The starting design was a 66-residue minibinder, modelled against a bacterial IS200/IS605 family transposase, where it lay along the edge of a β-sheet.

Target sequence: MSDSVYSEINFHITWHTKSNLPLIKPEIETKLFQFLKHKIIETSEVYFHAVGGIEDHIHLAVSVPPSLLMSEWIGQLKGGSSYHINQTSNHKLLQWQRGYGIVSFGTKDLQWVINYVLN

Starting design: MIKKLTPEQILELGKKEIKLMIPNFDEEKLESSYKIEDGNLIFPGTLDNFKILINFGDDAEEMLKQ

Predicted starting complex, target first:
């Protein structure tokens, strides 16, 4: 019924590891992506589409409500993910660079963006 | 640290980050149209009425070396 109206705010988000160091190794990548997906899915009115990346940055595709404070929410995702990864290890494995990139896209481009993030 | 960057360095950082999200981005559209607000690098109206918000924080110089 209202799927296009509620989902018309779509973002492609990126952020980098500290100093672009290749910190996202295979051993933590799965845990990191699962944590991010879980946190996003539990956020009311937010739709998770995809998470991807390589060793020094991540890509995230989501749809969000107009009331969401993006900078605050992204900060919570970054802080929560690094804390989570570091708590599951005896060593500090992950540290994020301050900041993020964010670009909106129209729903007509959703599948293209999902494919880009996953590949 | 961002307050010590030249305009050319700021533009280079913006171009790199935008192409990460939009691989086919036409860099000519990005020429000197940027703002810095609350520590954020903003390129208003660069992509067909899209606003692009990039926050580099204190790591800007390190990002330029990459």
């Amino acid at each position: 019924m209202s799927d296009s109206v509620y989902s018309e705010i779509n973002f492609h988000i990126t952020w980098h590891t500290k100093s672009n160091l290749p910190l996202i190794k295979p051993e933590i990548e799965t845990k990191l992506f699962q944590f991010l997906k879980h946190k996003i899915i539990e956020t009311s009115e937010v739709y998770f589409h995809a998470v991807g990346g390589i060793e020094d940055h991540i890509h995230l595709a989501v749809s969000v409500p107009p009331s969401l404070l993006m900078s605050e929410w992204i900060g919570q995702l970054k802080g929560g993910s690094s804390y989570h990864i570091n708590q599951t290890s005896n060593h500090k494995l992950l540290q994020w660079q301050r900041g993020y990139g964010i670009v909106s896209f129209g729903t007509k481009d959703l599948q293209w963006v999902i494919n880009y993030v996953l590949n | 640290m961002i307050k010590k960057l030249t305009p050319e360095q700021i533009l280079e950082l913006g171009k790199k980050e935008i192409k990460l999200m939009i691989p086919n981005f036409d860099e000519e559209k990005l020429e000197s149209s940027y703002k810095i607000e609350d520590g954020n690098l903003i390129f208003p109206g660069t992509l067909d009425n899209f606003k692009i918000l990039i926050n580099f924080g204190d790591d800007a110089e390190e990002m330029l070396k990459q």

The binder's third strand paired with that edge, L53 and N55 making backbone hydrogen bonds to target I102 and Y100. From its first helix, E17 hydrogen bonded to target T14 and H16, while M21 rested on the sheet face. Further along the binder, D58 formed a salt bridge with target R98, and E62 and M63 in the third helix met the target's loops. Nothing was measured in a lab: every structure was modelled and every effect judged by computation. All replacements were in the binder, and each mutant was built on and compared with the working design, the best one up to that point.

Applied to the starting design, L47D was predicted to favor binding. Neither residue kept a steady hold on the target from this loop position, so the contacts did not explain the gain. Aspartate may simply have suited the loop better than a greasy leucine. This mutant became the working design.

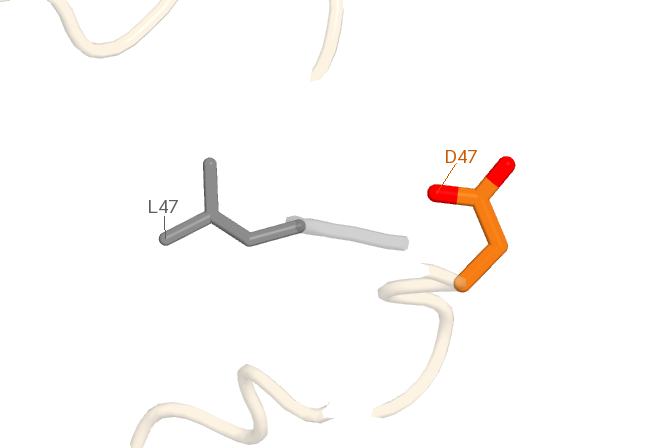
L47D, with the old binder laid onto the new pose and no target residue near enough to draw; close-ups show old side chains in gray, new ones in orange and target residues in blue. Here and below, any dashes link polar atoms that lie close in one sampled model; the discussion ignores those that don't recur across predictions.

M63F was a probable improvement on the target. In the third helix, methionine had leaned on target H16 and Q97, whereas phenylalanine touched only Q97. Binder D58 gained packing against target R98, and binder E62 a hydrogen bond to the backbone of target S19, although E17 lost its bond to target T14 and L53 its packing on target I102. The benefit may have come from this resettling against the loops. M63F was carried forward.

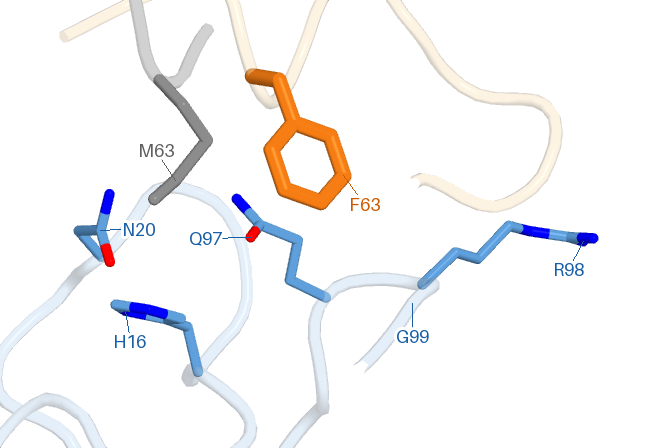
M63F beside target H16, N20, Q97, R98 and G99.

All told, the F43Y+K51H mutant was expected to bind the target no differently. Position 43, in the second strand, had no lasting target contact with either ring. Loop residue 51 hydrogen bonded to target S104 through its backbone, which histidine could do as readily as lysine. Neither replacement was kept.

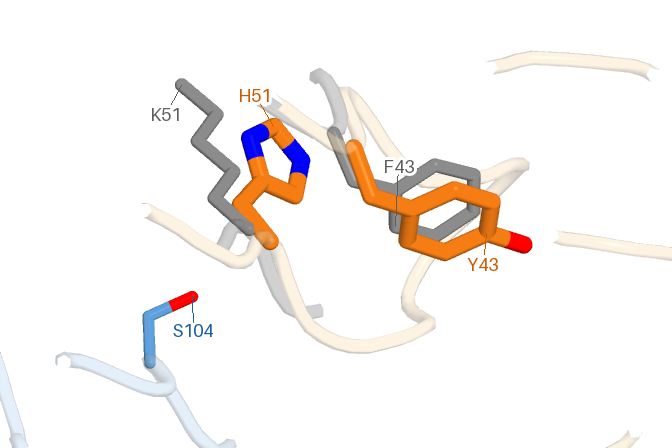
F43Y+K51H, with target S104.

As for G57L+E62Y, the binder ended up with much worse predicted binding. Loop residue G57 had only grazed target R98 and G99, while E62 had formed a salt bridge with target K18, hydrogen bonded to S19 and packed against S19 and Q97. The mutant could not be placed reliably on the target. Leucine may have strained a loop that relied on glycine's flexibility, and tyrosine removed the charge facing K18, but the two effects could not be separated. The pair was dropped.

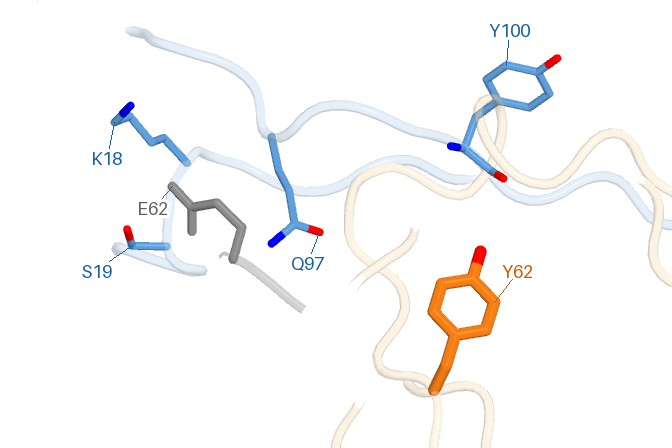
E62Y laid onto the earlier design's pose, near target K18, S19, Q97 and Y100.

Applied to the working design, I52M strongly disfavored binding in the model. Isoleucine in the third strand had sat against target V103, but methionine merely brushed I102. Binder D58 also lost its salt bridge and packing with target R98, and new hydrogen bonds from E17 to target T14 and Q66 to target N20 did not compensate. A β-branched side chain probably both supported the strand and fitted V103 better than a flexible one. I52 stayed.

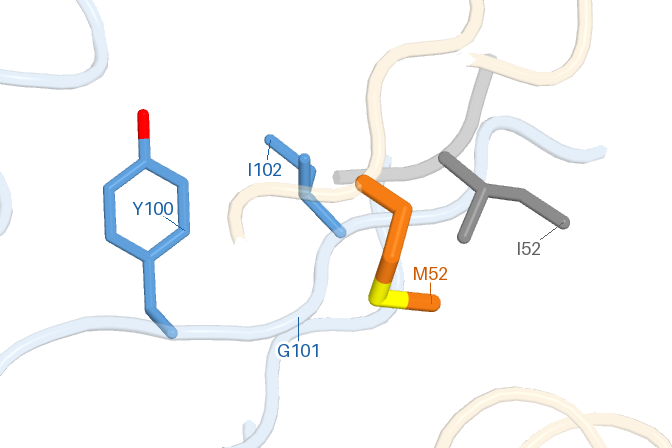
I52M, with the old binder laid onto the new pose, beside target Y100, G101 and I102.

E17A was a probable impairment, and a large one. Glutamate had reached from the first helix to pack against target H16 and hydrogen bond with it. Alanine lacks both the reach and the polar tip, which may be why no dependable binding arrangement emerged. It was not adopted.

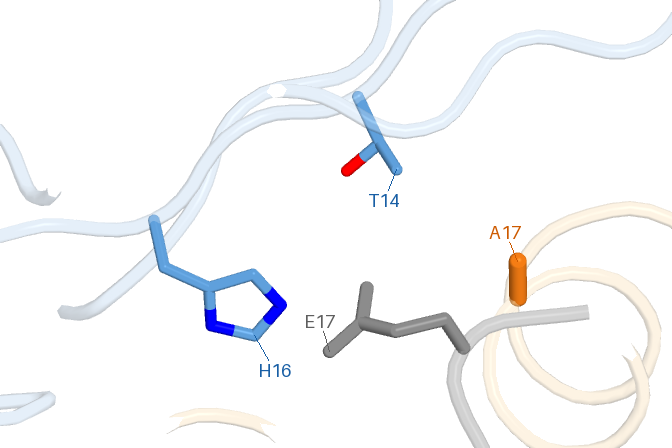
E17A facing target T14 and H16.

The E17I mutant was predicted to bind the target far more weakly. Isoleucine offered more nonpolar bulk than alanine but no hydrogen-bond partner for target H16, and again the complex could not be modelled with confidence. Bulk alone did not seem to substitute for glutamate, which was retained.

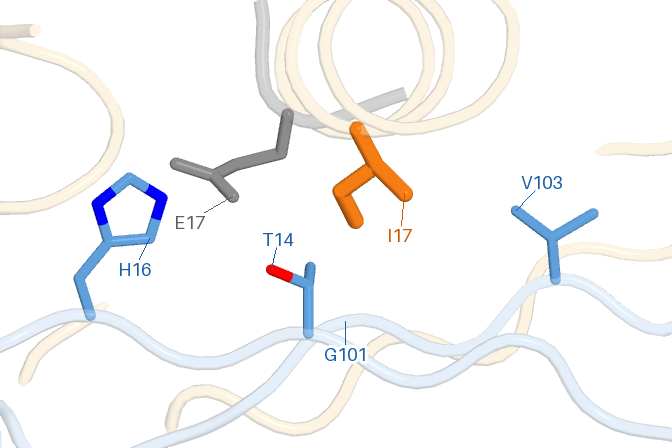
E17I among target T14, H16, G101 and V103.

With D48E+N49K, the binder was expected to end up binding worse. Neither loop position had held a steady target contact, and E48 still had none, but K49 brought a positive charge close to target K108. Binder F50 also came off target F105, and D58 stopped packing on target R98. Repulsion between the lysines was a plausible cause, though neither replacement was tested alone. Both were set aside.

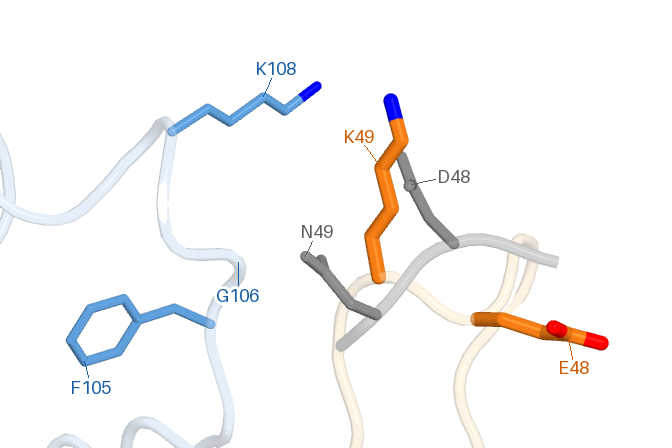
D48E+N49K near target F105, G106 and K108.

Applied to the working design, M21F was computed to disfavor binding heavily. From the first helix, methionine had fitted across target H12, T14, G101 and V103, whereas the mutant found no trustworthy position on the target. A rigid ring was probably unable to follow a surface that the slimmer, flexible chain could match. M21 remained.

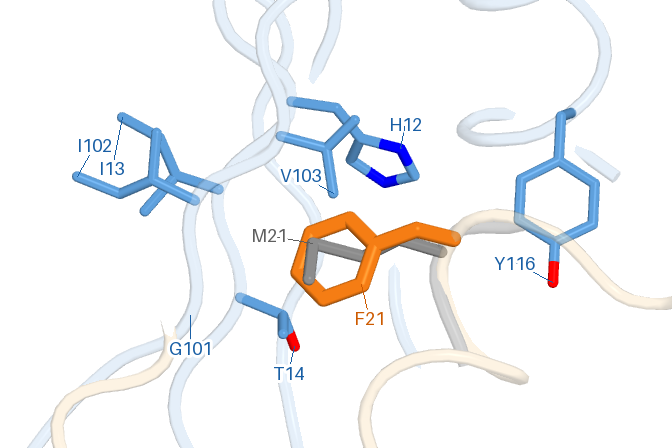
M21F against target H12, T14, G101, V103 and their neighbors.

F43Y+F63L was a probable improvement on the target. Y43 stayed clear of the interface, leucine at 63 packed on target Q97 as phenylalanine had, and the binder's terminal Q66 gained a hydrogen bond to target N20. The smaller leucine may have let the binder's end settle closer. F43Y had earlier appeared in a neutral pair, but neither replacement was isolated, so the credit belonged to the combination. This mutant became the working design.

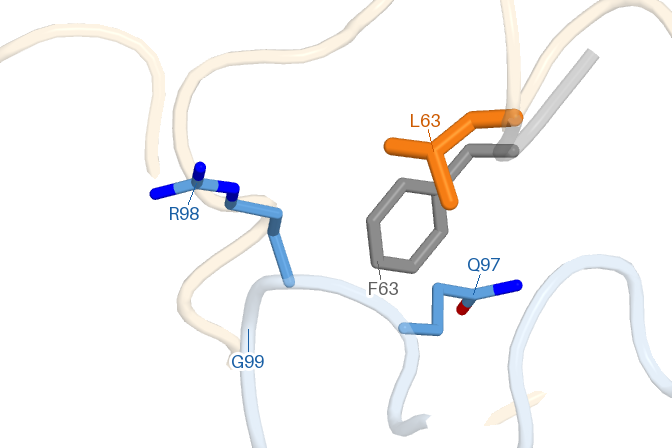
F63L beside target Q97, R98 and G99.

Overall, the L53F+N55Q mutant bound the target more weakly in the prediction. Both third-strand positions kept their backbone bonds to target I102 and Y100, and the larger side chains added packing, F53 on Y100 and Q55 on G99. The following loop rearranged, however: binder G57 bonded to the backbone of target R98 and binder D59 engaged target S19 and Q97, while D58 lost its salt bridge and packing with R98, and E62 its bond to the S19 backbone. The new contacts apparently did not repay those losses, and the pair was discarded.

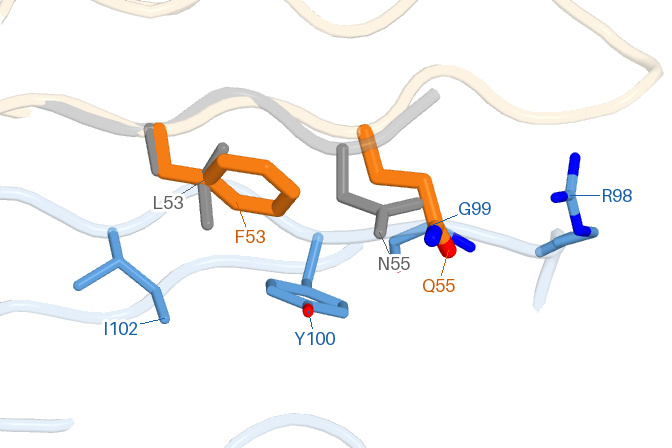
L53F+N55Q along target R98, G99, Y100 and I102.

As for N55H, the binder was predicted to bind about as well as before. Histidine kept the backbone bond and packing with target Y100 and also touched G99. Binder D59 gained hydrogen bonds and packing with target Q97, while E62 lost its bond to the target S19 backbone and Q66 its bond to target N20. The exchange seemed roughly even, and N55 stayed.

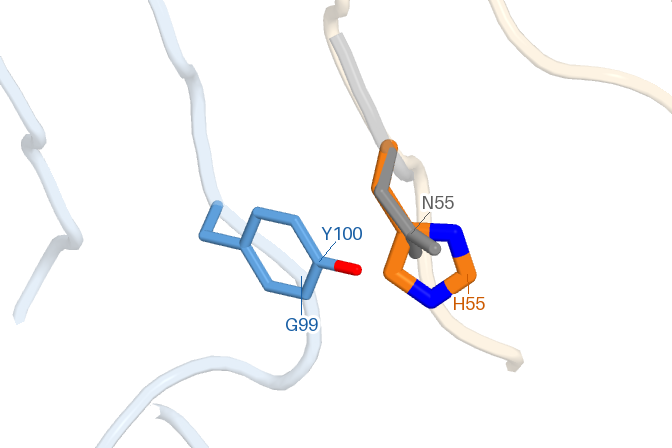
N55H beside target G99 and Y100.

Applied to the working design, N49L+Q66A sharply disfavored predicted binding. Loop residue N49 had skimmed target S104, F105, G106 and K108, and leucine instead made a backbone hydrogen bond to S104. At the terminus, alanine gave up glutamine's hydrogen bonds to target N20 and Q97. Binder L63 gained packing on N20, but D58 no longer packed on target R98 and E62 lost its bond to the target S19 backbone. Loosening of the polar contacts at this end could explain the result, though N49L may have contributed. Neither was carried forward.

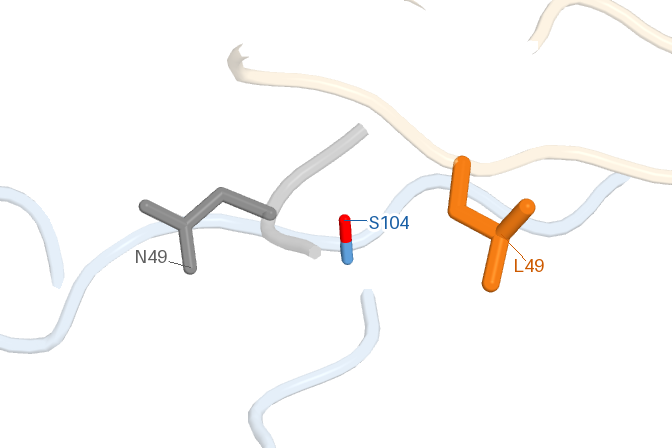
N49L, with the old binder laid onto the new pose, near target S104.

E62Y by itself was a probable impairment, and a severe one. Glutamate had packed on target K18 and S19 and hydrogen bonded to the S19 backbone. Tyrosine lay against S19, N20 and Q97 without that bond or the K18 contact, while binder D58 and L63 lost their packing on target R98 and Q97. This polar loop seemed to prefer a carboxylate, and E62Y might have sufficed for the earlier loss with G57L. E62 was kept.

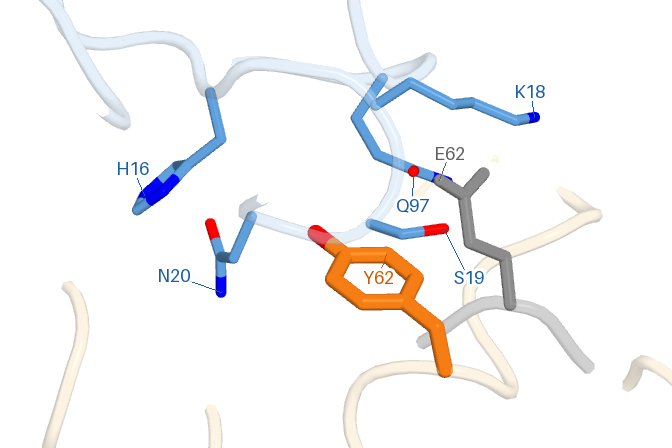
E62Y among target H16, K18, S19, N20 and Q97.

All told, the E62I+L63R mutant was expected to bind the target much more weakly. Isoleucine still touched target S19 but lost the hydrogen bond and the K18 contact. Arginine packed on target Q97 as leucine had, now joined by binder D59. The result again pointed to the missing glutamate, although a new positive charge near loops bearing target K18 and R98 may also have hurt. The working design was unchanged.

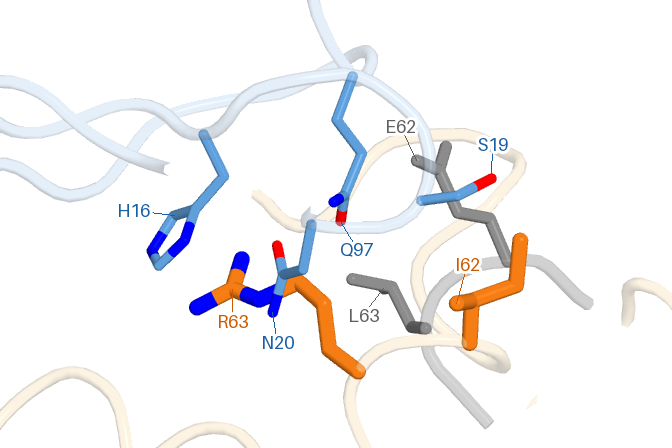
E62I+L63R, with the old binder laid onto the new pose, near target H16, S19, N20 and Q97.

With E17F, the binder ended up binding far worse in the model. Glutamate had packed on target T14 and H16 and hydrogen bonded to H16, while phenylalanine left the complex without a reliable arrangement. Small, branched and aromatic side chains had all fared badly here, suggesting that their shared lack of a polar tip mattered more than size. E17 stayed.

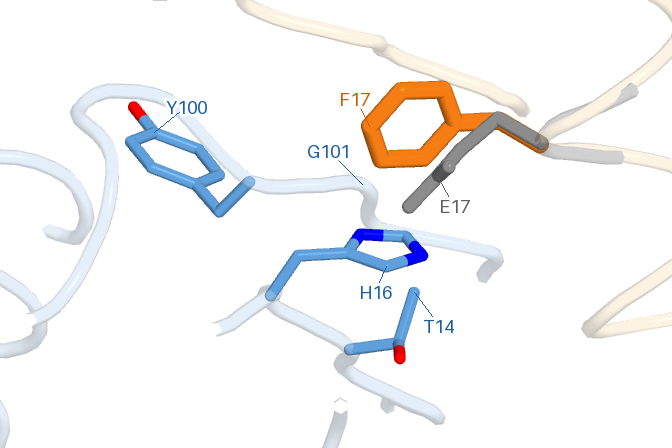
E17F near target T14, H16, Y100 and G101.

The best design overall was the one reached with F43Y+F63L, which differed from the start by F43Y+L47D+M63L. Its interface was modelled with confidence, and its predicted binding was far better than the starting design's.

Final design: MIKKLTPEQILELGKKEIKLMIPNFDEEKLESSYKIEDGNLIYPGTDDNFKILINFGDDAEELLKQ

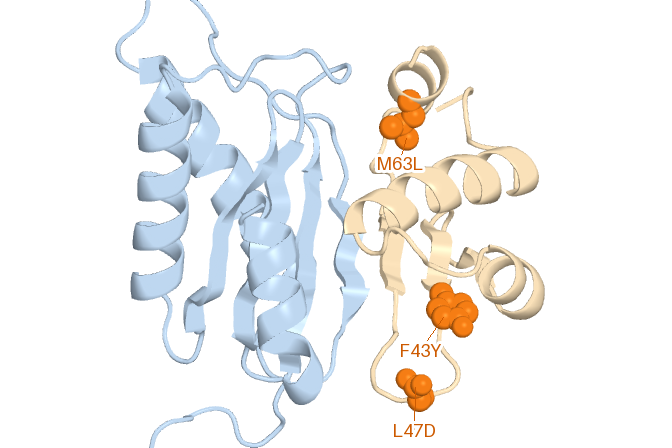
The whole final complex, with the target in pale blue, the binder in pale orange and the side chains that differ from the start as orange spheres.

The predictions favored a binder whose backbone at 51, 53 and 55 paired with target S104, I102 and Y100, with β-branched I52 against target V103. Histidine was tolerated at 55 and, alongside F43Y, at 51, but enlarging 53 and 55 together was disfavored. On the sheet face, they favored flexible methionine over phenylalanine at binder 21, and glutamate at 17 to hydrogen bond with target H16. At the loops, the preferred arrangement had acidic binder D58 on target R98, E62 at target K18 and S19, a hydrophobic side chain such as leucine at 63 on target Q97, and polar Q66 reaching target N20 and Q97, though D58 was never replaced and Q66 only in a pair. The clearest things to avoid were nonpolar or aromatic substitutes for E17 and E62, a bulky ring at 21 and methionine at 52, and, less certainly, a positive charge at 49 facing target K108.